Designing a nanobody against an M67 family peptidase

The target is an M67 family peptidase from a Schekmanbacteria bacterium: MLSIPSSIYDKLIRQLKKEYPYEGCGALLGKDGRVTEIVEFTNIEKSPTSFQCDPYEQLTLLRRLEEEDIDLLCLYHSHPEGECKPSEKDIRLAQFNCYYLIVLLKNLSNPKAGLFSIKDGRYQEEKLVIE

The starting nanobody, numbered sequentially along its chain: QVKLEESGGGLVQAGGSLRLSCAASERNFNIVLMAWFRQAPGAEREFVAVIWVKPDKAYYADSVKGRFTISRDNAKVTVYLQMNNLKREDTAVYFCAVLVNPDPNRPGKYSFYWGQGTQVTVSS

Predicted starting complex, target first:
């Protein structure tokens, strides 16, 4: 289960809408499944059908997390089209033991979010709570 | 436990080249990325280059772009740094790092492992 404060969720949605029609991406940090911080990444591919988070921004975050008592809880990105679930590429590239949040922006006035775990080439829906 | 062994450092003339190597002692863990950092005397350790295993892509500090190339040998868990057109400001101790996830010694967590460093000195 992942719990996201509504203020952080609103920031996440605003960032992803601002990147439309390109995929936006970032990370959610916190403890014990409760999100306390959002880190937005730059998408260096600028493609509506794929994303590449800036590797330096990711490296910088991972080094920070080594130094601080806070966890990587979730990696997120948007799907400007298609479905609210991990793509085959998303599954292939998943490398972290964290949640994956997919936000479908097919209808910008009504974004849809799904939370997933990805392991061994498969995904599973997980409980998302916005508070 | 992951042990990292750097090699290939030394003294070189400005404009010259060196190739650094870093080998991991273990292969039974999931490597996320391999990287090179450097530290000049009296300075903080700074980023040089990183290669992510997925999607197998490299990224460089601005100061070394076009001069340095990071590469890896997946079969041996070895990372290389080809350093061309070396300048005096490249003088530093160079450290390799690997990120493993999960760390076999820390279930459910990732960890950075660092080498002991290899000295690169660019003269003239």
């Amino acid at each position: 289960m992942l719990s996201i404060p509504s203020s952080i969720y609103d920031k996440l949605i605003r960032q992803l809408k601002k990147e439309y029609p390109y995929e936006g991406c970032g990370a959610l940090l916190g403890k014990d499944g409760r999100v306390t911080e959002i880190v937005e990444f730059t998408n260096i591919e600028k493609s509506p059908t794929s994303f590449q988070c800036d590797p330096y921004e990711q490296l910088t975050l991972l080094r920070r997390l080594e130094e601080e008592d806070i966890d990587l809880l979730c990696l997120y990105h948007s799907h400007p089209e298609g479905e609210c679930k991990p793509s085959e590429k998303d599954i292939r590239l998943a490398q972290f033991n964290c949640y994956y949040l997919i936000v479908l922006l097919k209808n910008l006035s009504n974004p849809k979010a799904g939370l997933f775990s990805i392991k061994d080439g498969r995904y599973q829906e997980e409980k998302l709570v916005i508070e | 436990q992951v042990k990292l062994e750097e090699s290939g450092g030394g003294l070189v003339q400005a404009g010259g080249s060196l190739r650094l190597s870093c080998a991991a002692s273990e292969r039974n863990f999931n490597i996320v990325l391999m990287a090179w950092f450097r530290q000049a005397p009296g300075a903080e350790r700074e980023f040089v280059a990183v290669i992510w295993v997925k999607p197998d892509k490299a990224y460089y500090a601005d100061s070394v772009k076009g001069r340095f190339t990071i590469s890896r040998d997946n079969a041996k868990v070895t990372v290389y740094l080809q350093m061309n057109n070396l300048k005096r400001e490249d003088t530093a101790v160079y450290f390799c790092a690997v990120l493993v996830n999960p760390d076999p010694n820390r279930p459910g967590k990732y960890s950075f492992y660092w080498g002991q460093g290899t000295q690169v000195t660019v003269s003239s």

All structures and binding effects here are computed, not observed.

1. What is the expected effect of L99D/Y110V? In CDR3, L99 rests on target F96, while Y110 touches target L62 and L65 and hydrogen-bonds to L62's backbone. Predicted binding hardly changes, so the starting design remains the current lead. Aspartate only grazes F96 and L62, and valine keeps both leucine contacts without the bond, suggesting neither original side chain is essential.

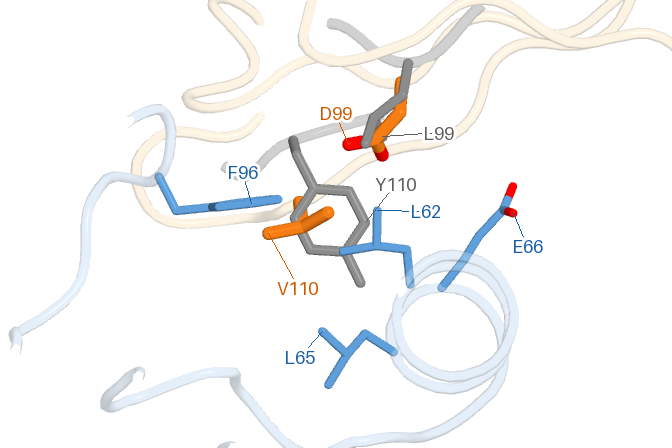
L99D/Y110V near target L62, L65 and F96, with old side chains gray, new ones orange and target residues blue. Here and below, any dashes link polar atoms that lie close in one sampled model; only those that persist from model to model count as bonds in the text.

2. Would V32I/R106K/F112W outcompete the current lead? V32 in CDR1 brushes target Q95 and F96. In CDR3, R106 has no steady partner and F112 lies against the target's helical L59, L62, R63 and E66. Plausibly yes: predicted binding improves, and all three edits stay. Isoleucine settles onto Q95 and F96, lysine skims target N97, and tryptophan keeps the helix contacts while hydrogen-bonding to L62's backbone. Fuller hydrophobic packing may explain the gain.

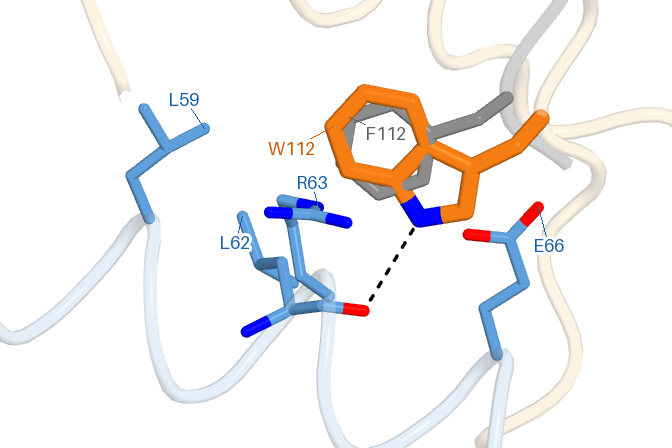
F112W beside target L59, L62, R63 and E66.

3. Would N101H/P107G/Y110V be a step backward? These CDR3 residues all meet target N97: N101 faintly, P107 through packing, and Y110, which now also touches target F96, through a bond to its backbone. The prediction is more like standing still, so the lead stays. Histidine and valine both contact F96, perhaps offsetting the lost N97 contacts.

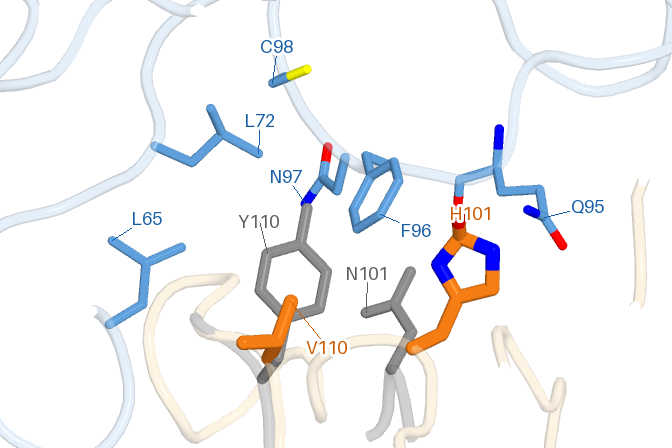
N101H/Y110V near target Q95, F96 and N97.

4. What does N28T/S111A do to affinity? Neither N28 in CDR1 nor S111 in CDR3 steadily touches the target. Predicted affinity rises, and both edits are kept. The new residues make no steady contact either, but binder N101 now hydrogen-bonds to the backbone of target Q95 and N97. The benefit may come indirectly, through loop shape.

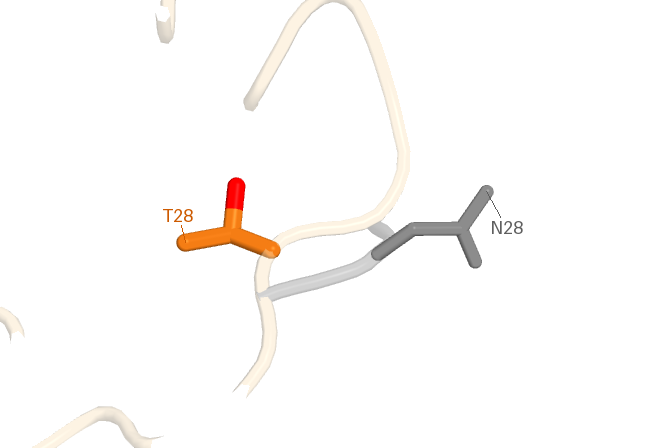
N28T, with no target residue close enough to draw.

5. Good or bad for binding: W52A/P55F/Y110T? In CDR2, W52 contacts target Q58, L62 and F96, and binder P55 grazes target L93. Y110 touches target L72 and F96 and bonds to N97's backbone. Very bad, by prediction, and the edits are dropped. No reliable pose emerges, so contacts cannot explain it, though removing two aromatics and a loop-stiffening proline could be costly.

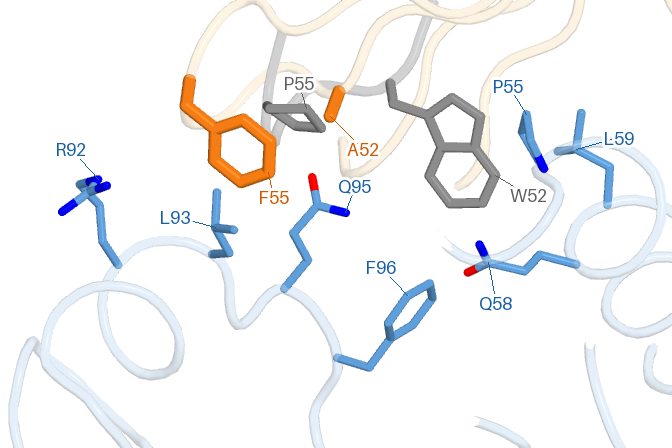
W52A/P55F near target Q58, L93 and F96.

6. Hypothetically, would W52F/Y110L make binding worse or better? W52 again starts against target Q58, L62 and F96, and Y110 against L72, F96 and N97. Neither, the prediction says, and the lead is unchanged. Phenylalanine shifts to target P55, leucine holds F96, and the binder's D103 and P104 gain backbone bonds to N97. Smaller hydrophobic groups seem adequate here.

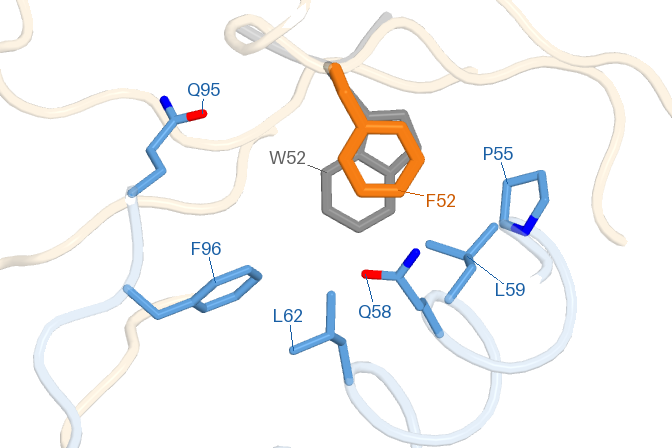
W52F near target P55, Q58, L62 and F96.

7. What should we expect from L33N/Y59D? L33 in CDR1 sits against target L59, while Y59 in CDR2 touches target P55 and hydrogen-bonds to target Q52. Expected binding falls sharply, so both edits are discarded. Aspartate keeps tyrosine's partners, but asparagine only skims target L59 and L62, and binder N101 loses its bonds. Polar replacements probably suit this hydrophobic helix face poorly.

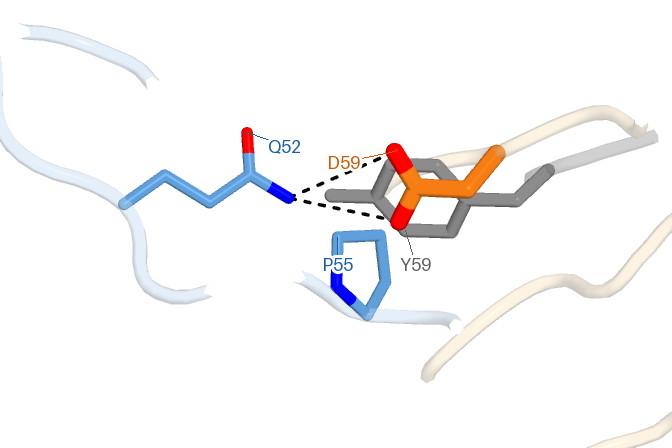
Y59D beside target Q52 and P55.

8. Would P102L/K109L beat the current lead? In CDR3, P102 touches target N97 and bonds to it through its backbone, while K109 sits near the similarly charged target K31. No, it is predicted to lose, and is set aside. Neither leucine finds a steady partner. Any relief from charge repulsion is apparently outweighed, perhaps by exposing oily side chains to water.

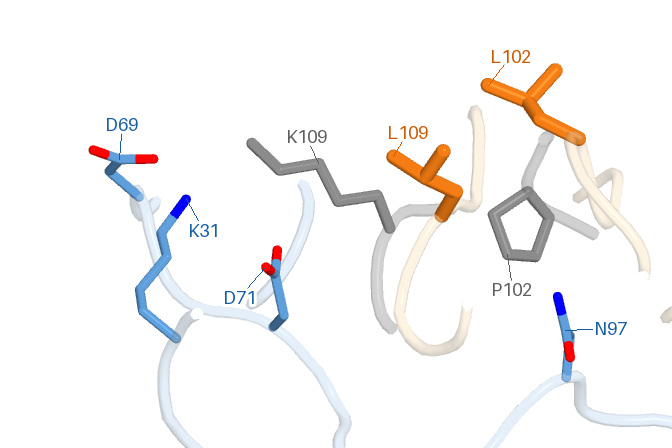
P102L/K109L near target K31, D71 and N97.

9. Would N30S/Y110L set the binder back? N30 in CDR1 has no steady contact, while Y110 touches target L72 and F96 and bonds to N97's backbone. No, this is a predicted step forward, and it becomes the lead. Serine brushes target Q95, leucine keeps L72 and F96, and binder P104 gains a backbone bond to N97. Leucine likely suits its hydrophobic neighbors, but Y110L was also part of the neutral step 6, so it cannot take sole credit.

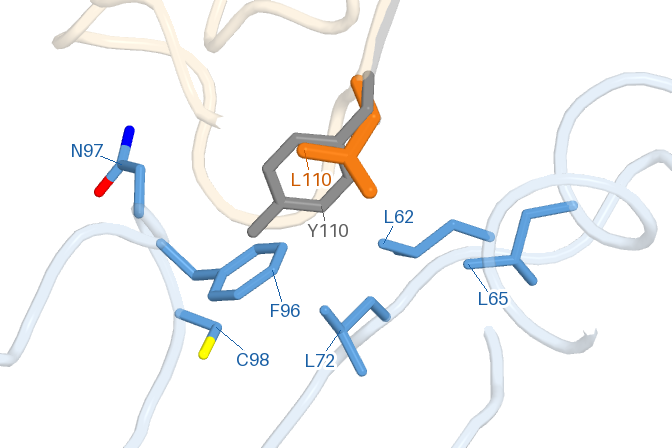
Y110L near target L72, F96 and N97.

10. How does P107Q/L110W affect affinity? P107 leans on target N97, and L110 on target L72 and F96. Modelled affinity drops steeply, and the lead stands. Glutamine adds target C98 and tryptophan adds L62 and L65, yet the binder's N101 loses its bonds to Q95 and N97, and G108 its bond to L72. Extra bulk or the missing proline may displace CDR3.

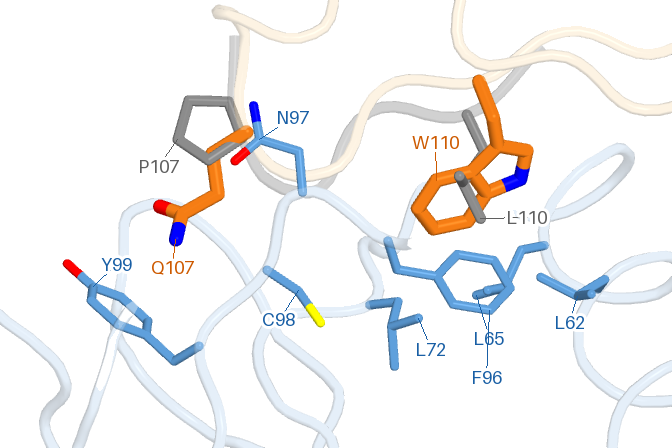
P107Q/L110W near target L62, L65, L72, F96, N97 and C98.

11. Is I32T/K54F/G108D good or bad for binding? I32 contacts target Q95 and F96. K54 in CDR2 lies along target L93 and Q95, hydrogen-bonding to Q95 and A94's backbone. G108 pairs backbone to backbone with target L72 and N97. The predicted effect is very bad, and nothing is kept. Threonine gains a bond to Q95, but phenylalanine loses lysine's bonds, and aspartate gives up L72 and sits near the negative target D71. Lost bonds and repulsion probably both contribute.

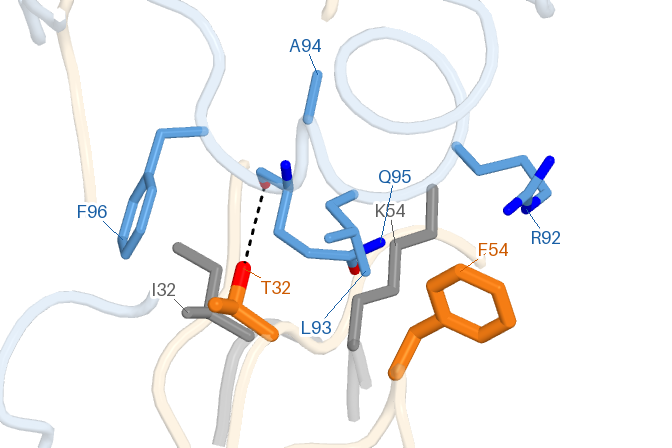
I32T/K54F near target R92, L93, A94, Q95 and F96.

12. Would I31V/K54I make binding worse or better? I31 in CDR1 just reaches target Q95, while K54 contacts target L93, A94 and Q95. Worse, according to the prediction, so the lead holds. Valine still grazes Q95. Isoleucine keeps L93 and Q95 but cannot donate lysine's side-chain bond to A94, a plausible cost. CDR3 also slips from target L72.

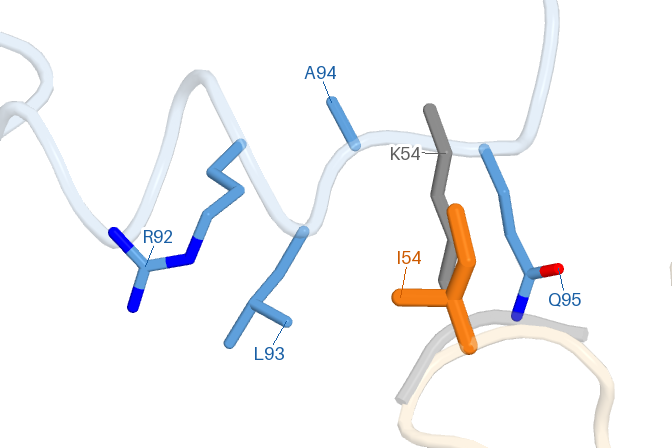
K54I beside target L93, A94 and Q95.

13. What effect is expected from D103M/G108A? Both CDR3 residues bond through their backbones, D103 to target N97 and G108 to target L72 and N97. Binding is expected to weaken, and the edits are dropped. Methionine keeps its bond, but alanine loses steady contact, and neighboring binder residues lose contacts too. As with G108D, the loop may need a shape that glycine adopts most easily.

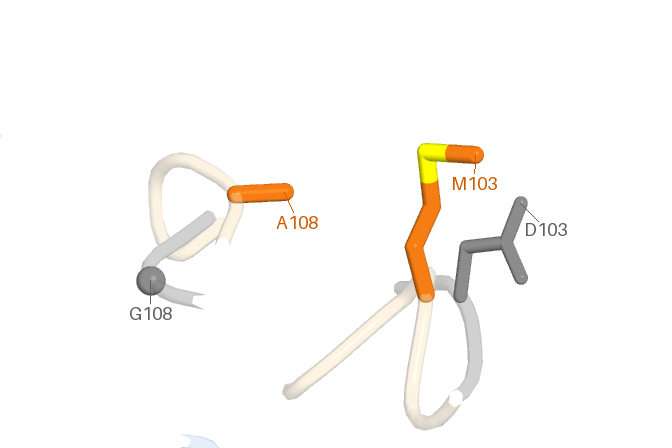
D103M/G108A, with the old binder laid onto the new pose and no target residue close enough to draw.

14. Could P55Q/N101W/W112R outcompete the lead? Binder P55 skims target L93, N101 bonds to the backbone of target Q95 and N97, and W112 covers target L59, L62, R63 and E66. No, it is predicted to lose badly and goes no further. Without a trustworthy pose the cause is uncertain, though arginine would put charge against leucines and beside R63.

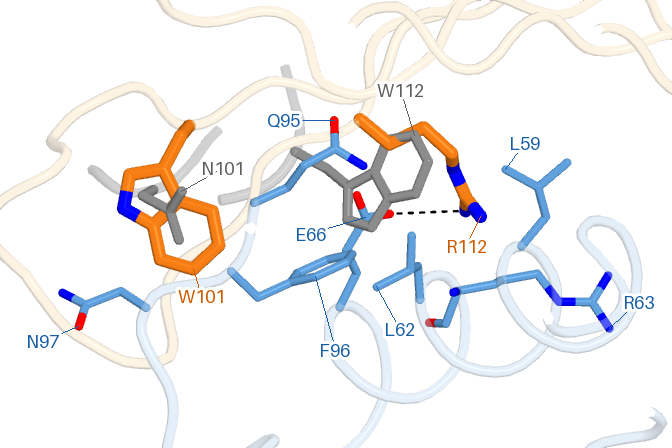
N101W/W112R near target L59, L62, R63, E66, Q95 and N97.

15. Would I32A/L110H be a step backward? Both residues touch target F96, with I32 also on Q95 and L110 on L72. Yes, predicted binding worsens greatly, and the lead stays. Alanine only brushes Q95, histidine moves to target L65, and several CDR3 contacts with N97 disappear. Both replacements leave F96, suggesting that it needs hydrophobic cover.

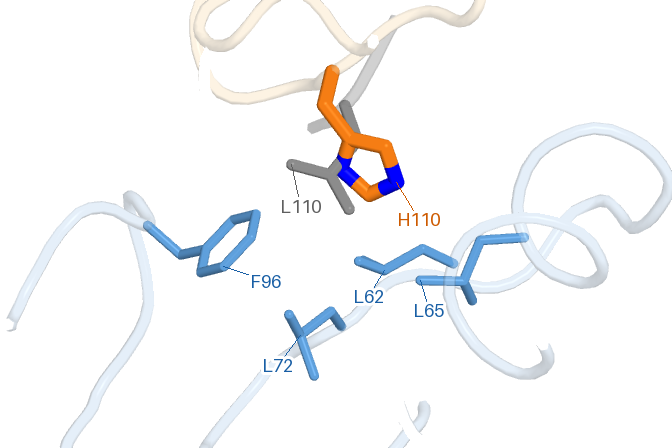
L110H near target L65, L72 and F96.

16. What does W52F/P102A do to affinity? W52 contacts target Q58, L62 and F96, while P102 now has no steady partner. It raises predicted affinity, and both edits join the lead. Phenylalanine lightly touches target P55 and Q95, alanine has no steady contact, and binder P107 moves from target N97 to Y99. The contacts do not clearly explain the gain.

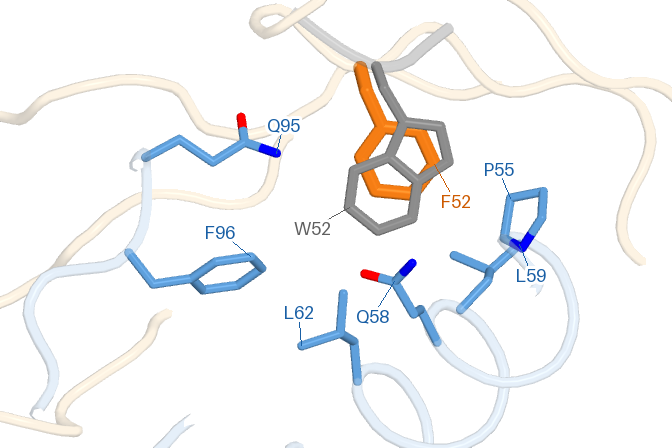
W52F near target P55, Q58, L62, Q95 and F96.

17. Good or bad for binding: P55L/W112Y? Binder P55 grazes target L93, while W112 spans target L59, L62, R63 and E66 and bonds to L62's backbone. Bad, by prediction, so neither is kept. Tyrosine retains the bond and reaches target L65 but gives up L59 and R63. Leucine only skims L93 and Q95, and binder K54 comes off L93. Reduced helix coverage or a looser CDR2 may be responsible.

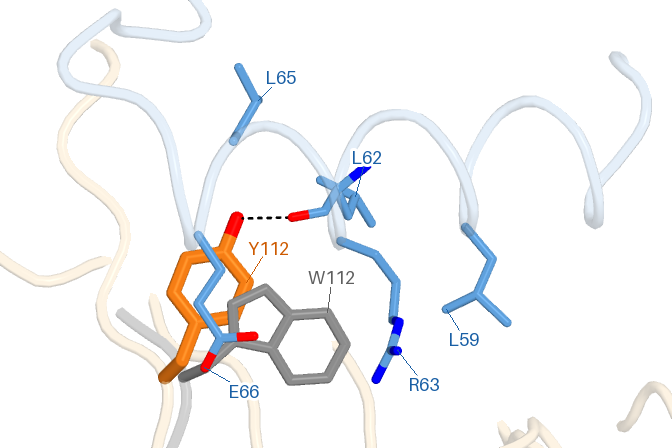
W112Y beside target L59, L62, R63, L65 and E66.

The best design is the lead from step 16, predicted to bind far better than the start. It carries N28T/N30S/V32I/W52F/P102A/R106K/Y110L/S111A/F112W: QVKLEESGGGLVQAGGSLRLSCAASERTFSIILMAWFRQAPGAEREFVAVIFVKPDKAYYADSVKGRFTISRDNAKVTVYLQMNNLKREDTAVYFCAVLVNADPNKPGKLAWYWGQGTQVTVSS

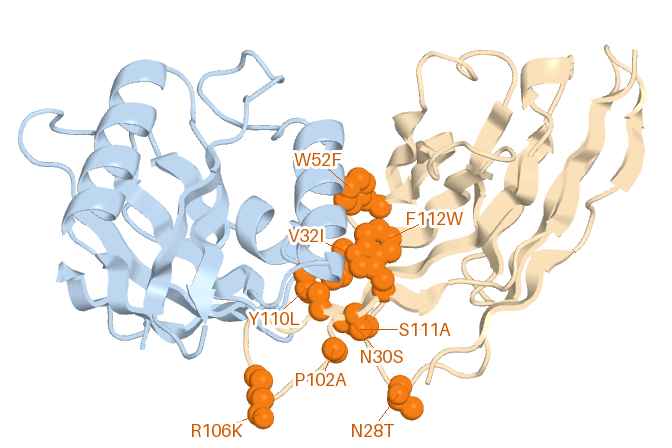
The final complex, with the target pale blue, the binder pale orange and side chains that differ from the start as orange spheres.

So what does this target want? Edits always came in groups, so lessons about single positions are inferences. On the target helix running from P55 to E66, the predictions favor broad aromatic cover: tryptophan at binder position 112, supported by Y59 and the framework's F37, F47 and W114. Around target F96 they favor medium-sized hydrophobic side chains, I32 and L110, the latter also touching target L72.

Along the target's A94 to N97 loop, they favor hydrogen bonds, from the binder's K54 and N101 side chains and the backbones of D103, P104 and G108. Glycine at 108 also pairs with target L72, and binder K109 forms a salt bridge with target D71.

The predictions argue against replacing the binder's K54, P55 or G108, making 33 and 59 small and polar, or shrinking 32 and 52 to alanine. They also disfavor tryptophan or histidine at 110 and arginine or tyrosine at 112. Added contacts appear to be a poor trade when CDR3 loses its hydrogen bonds to make them.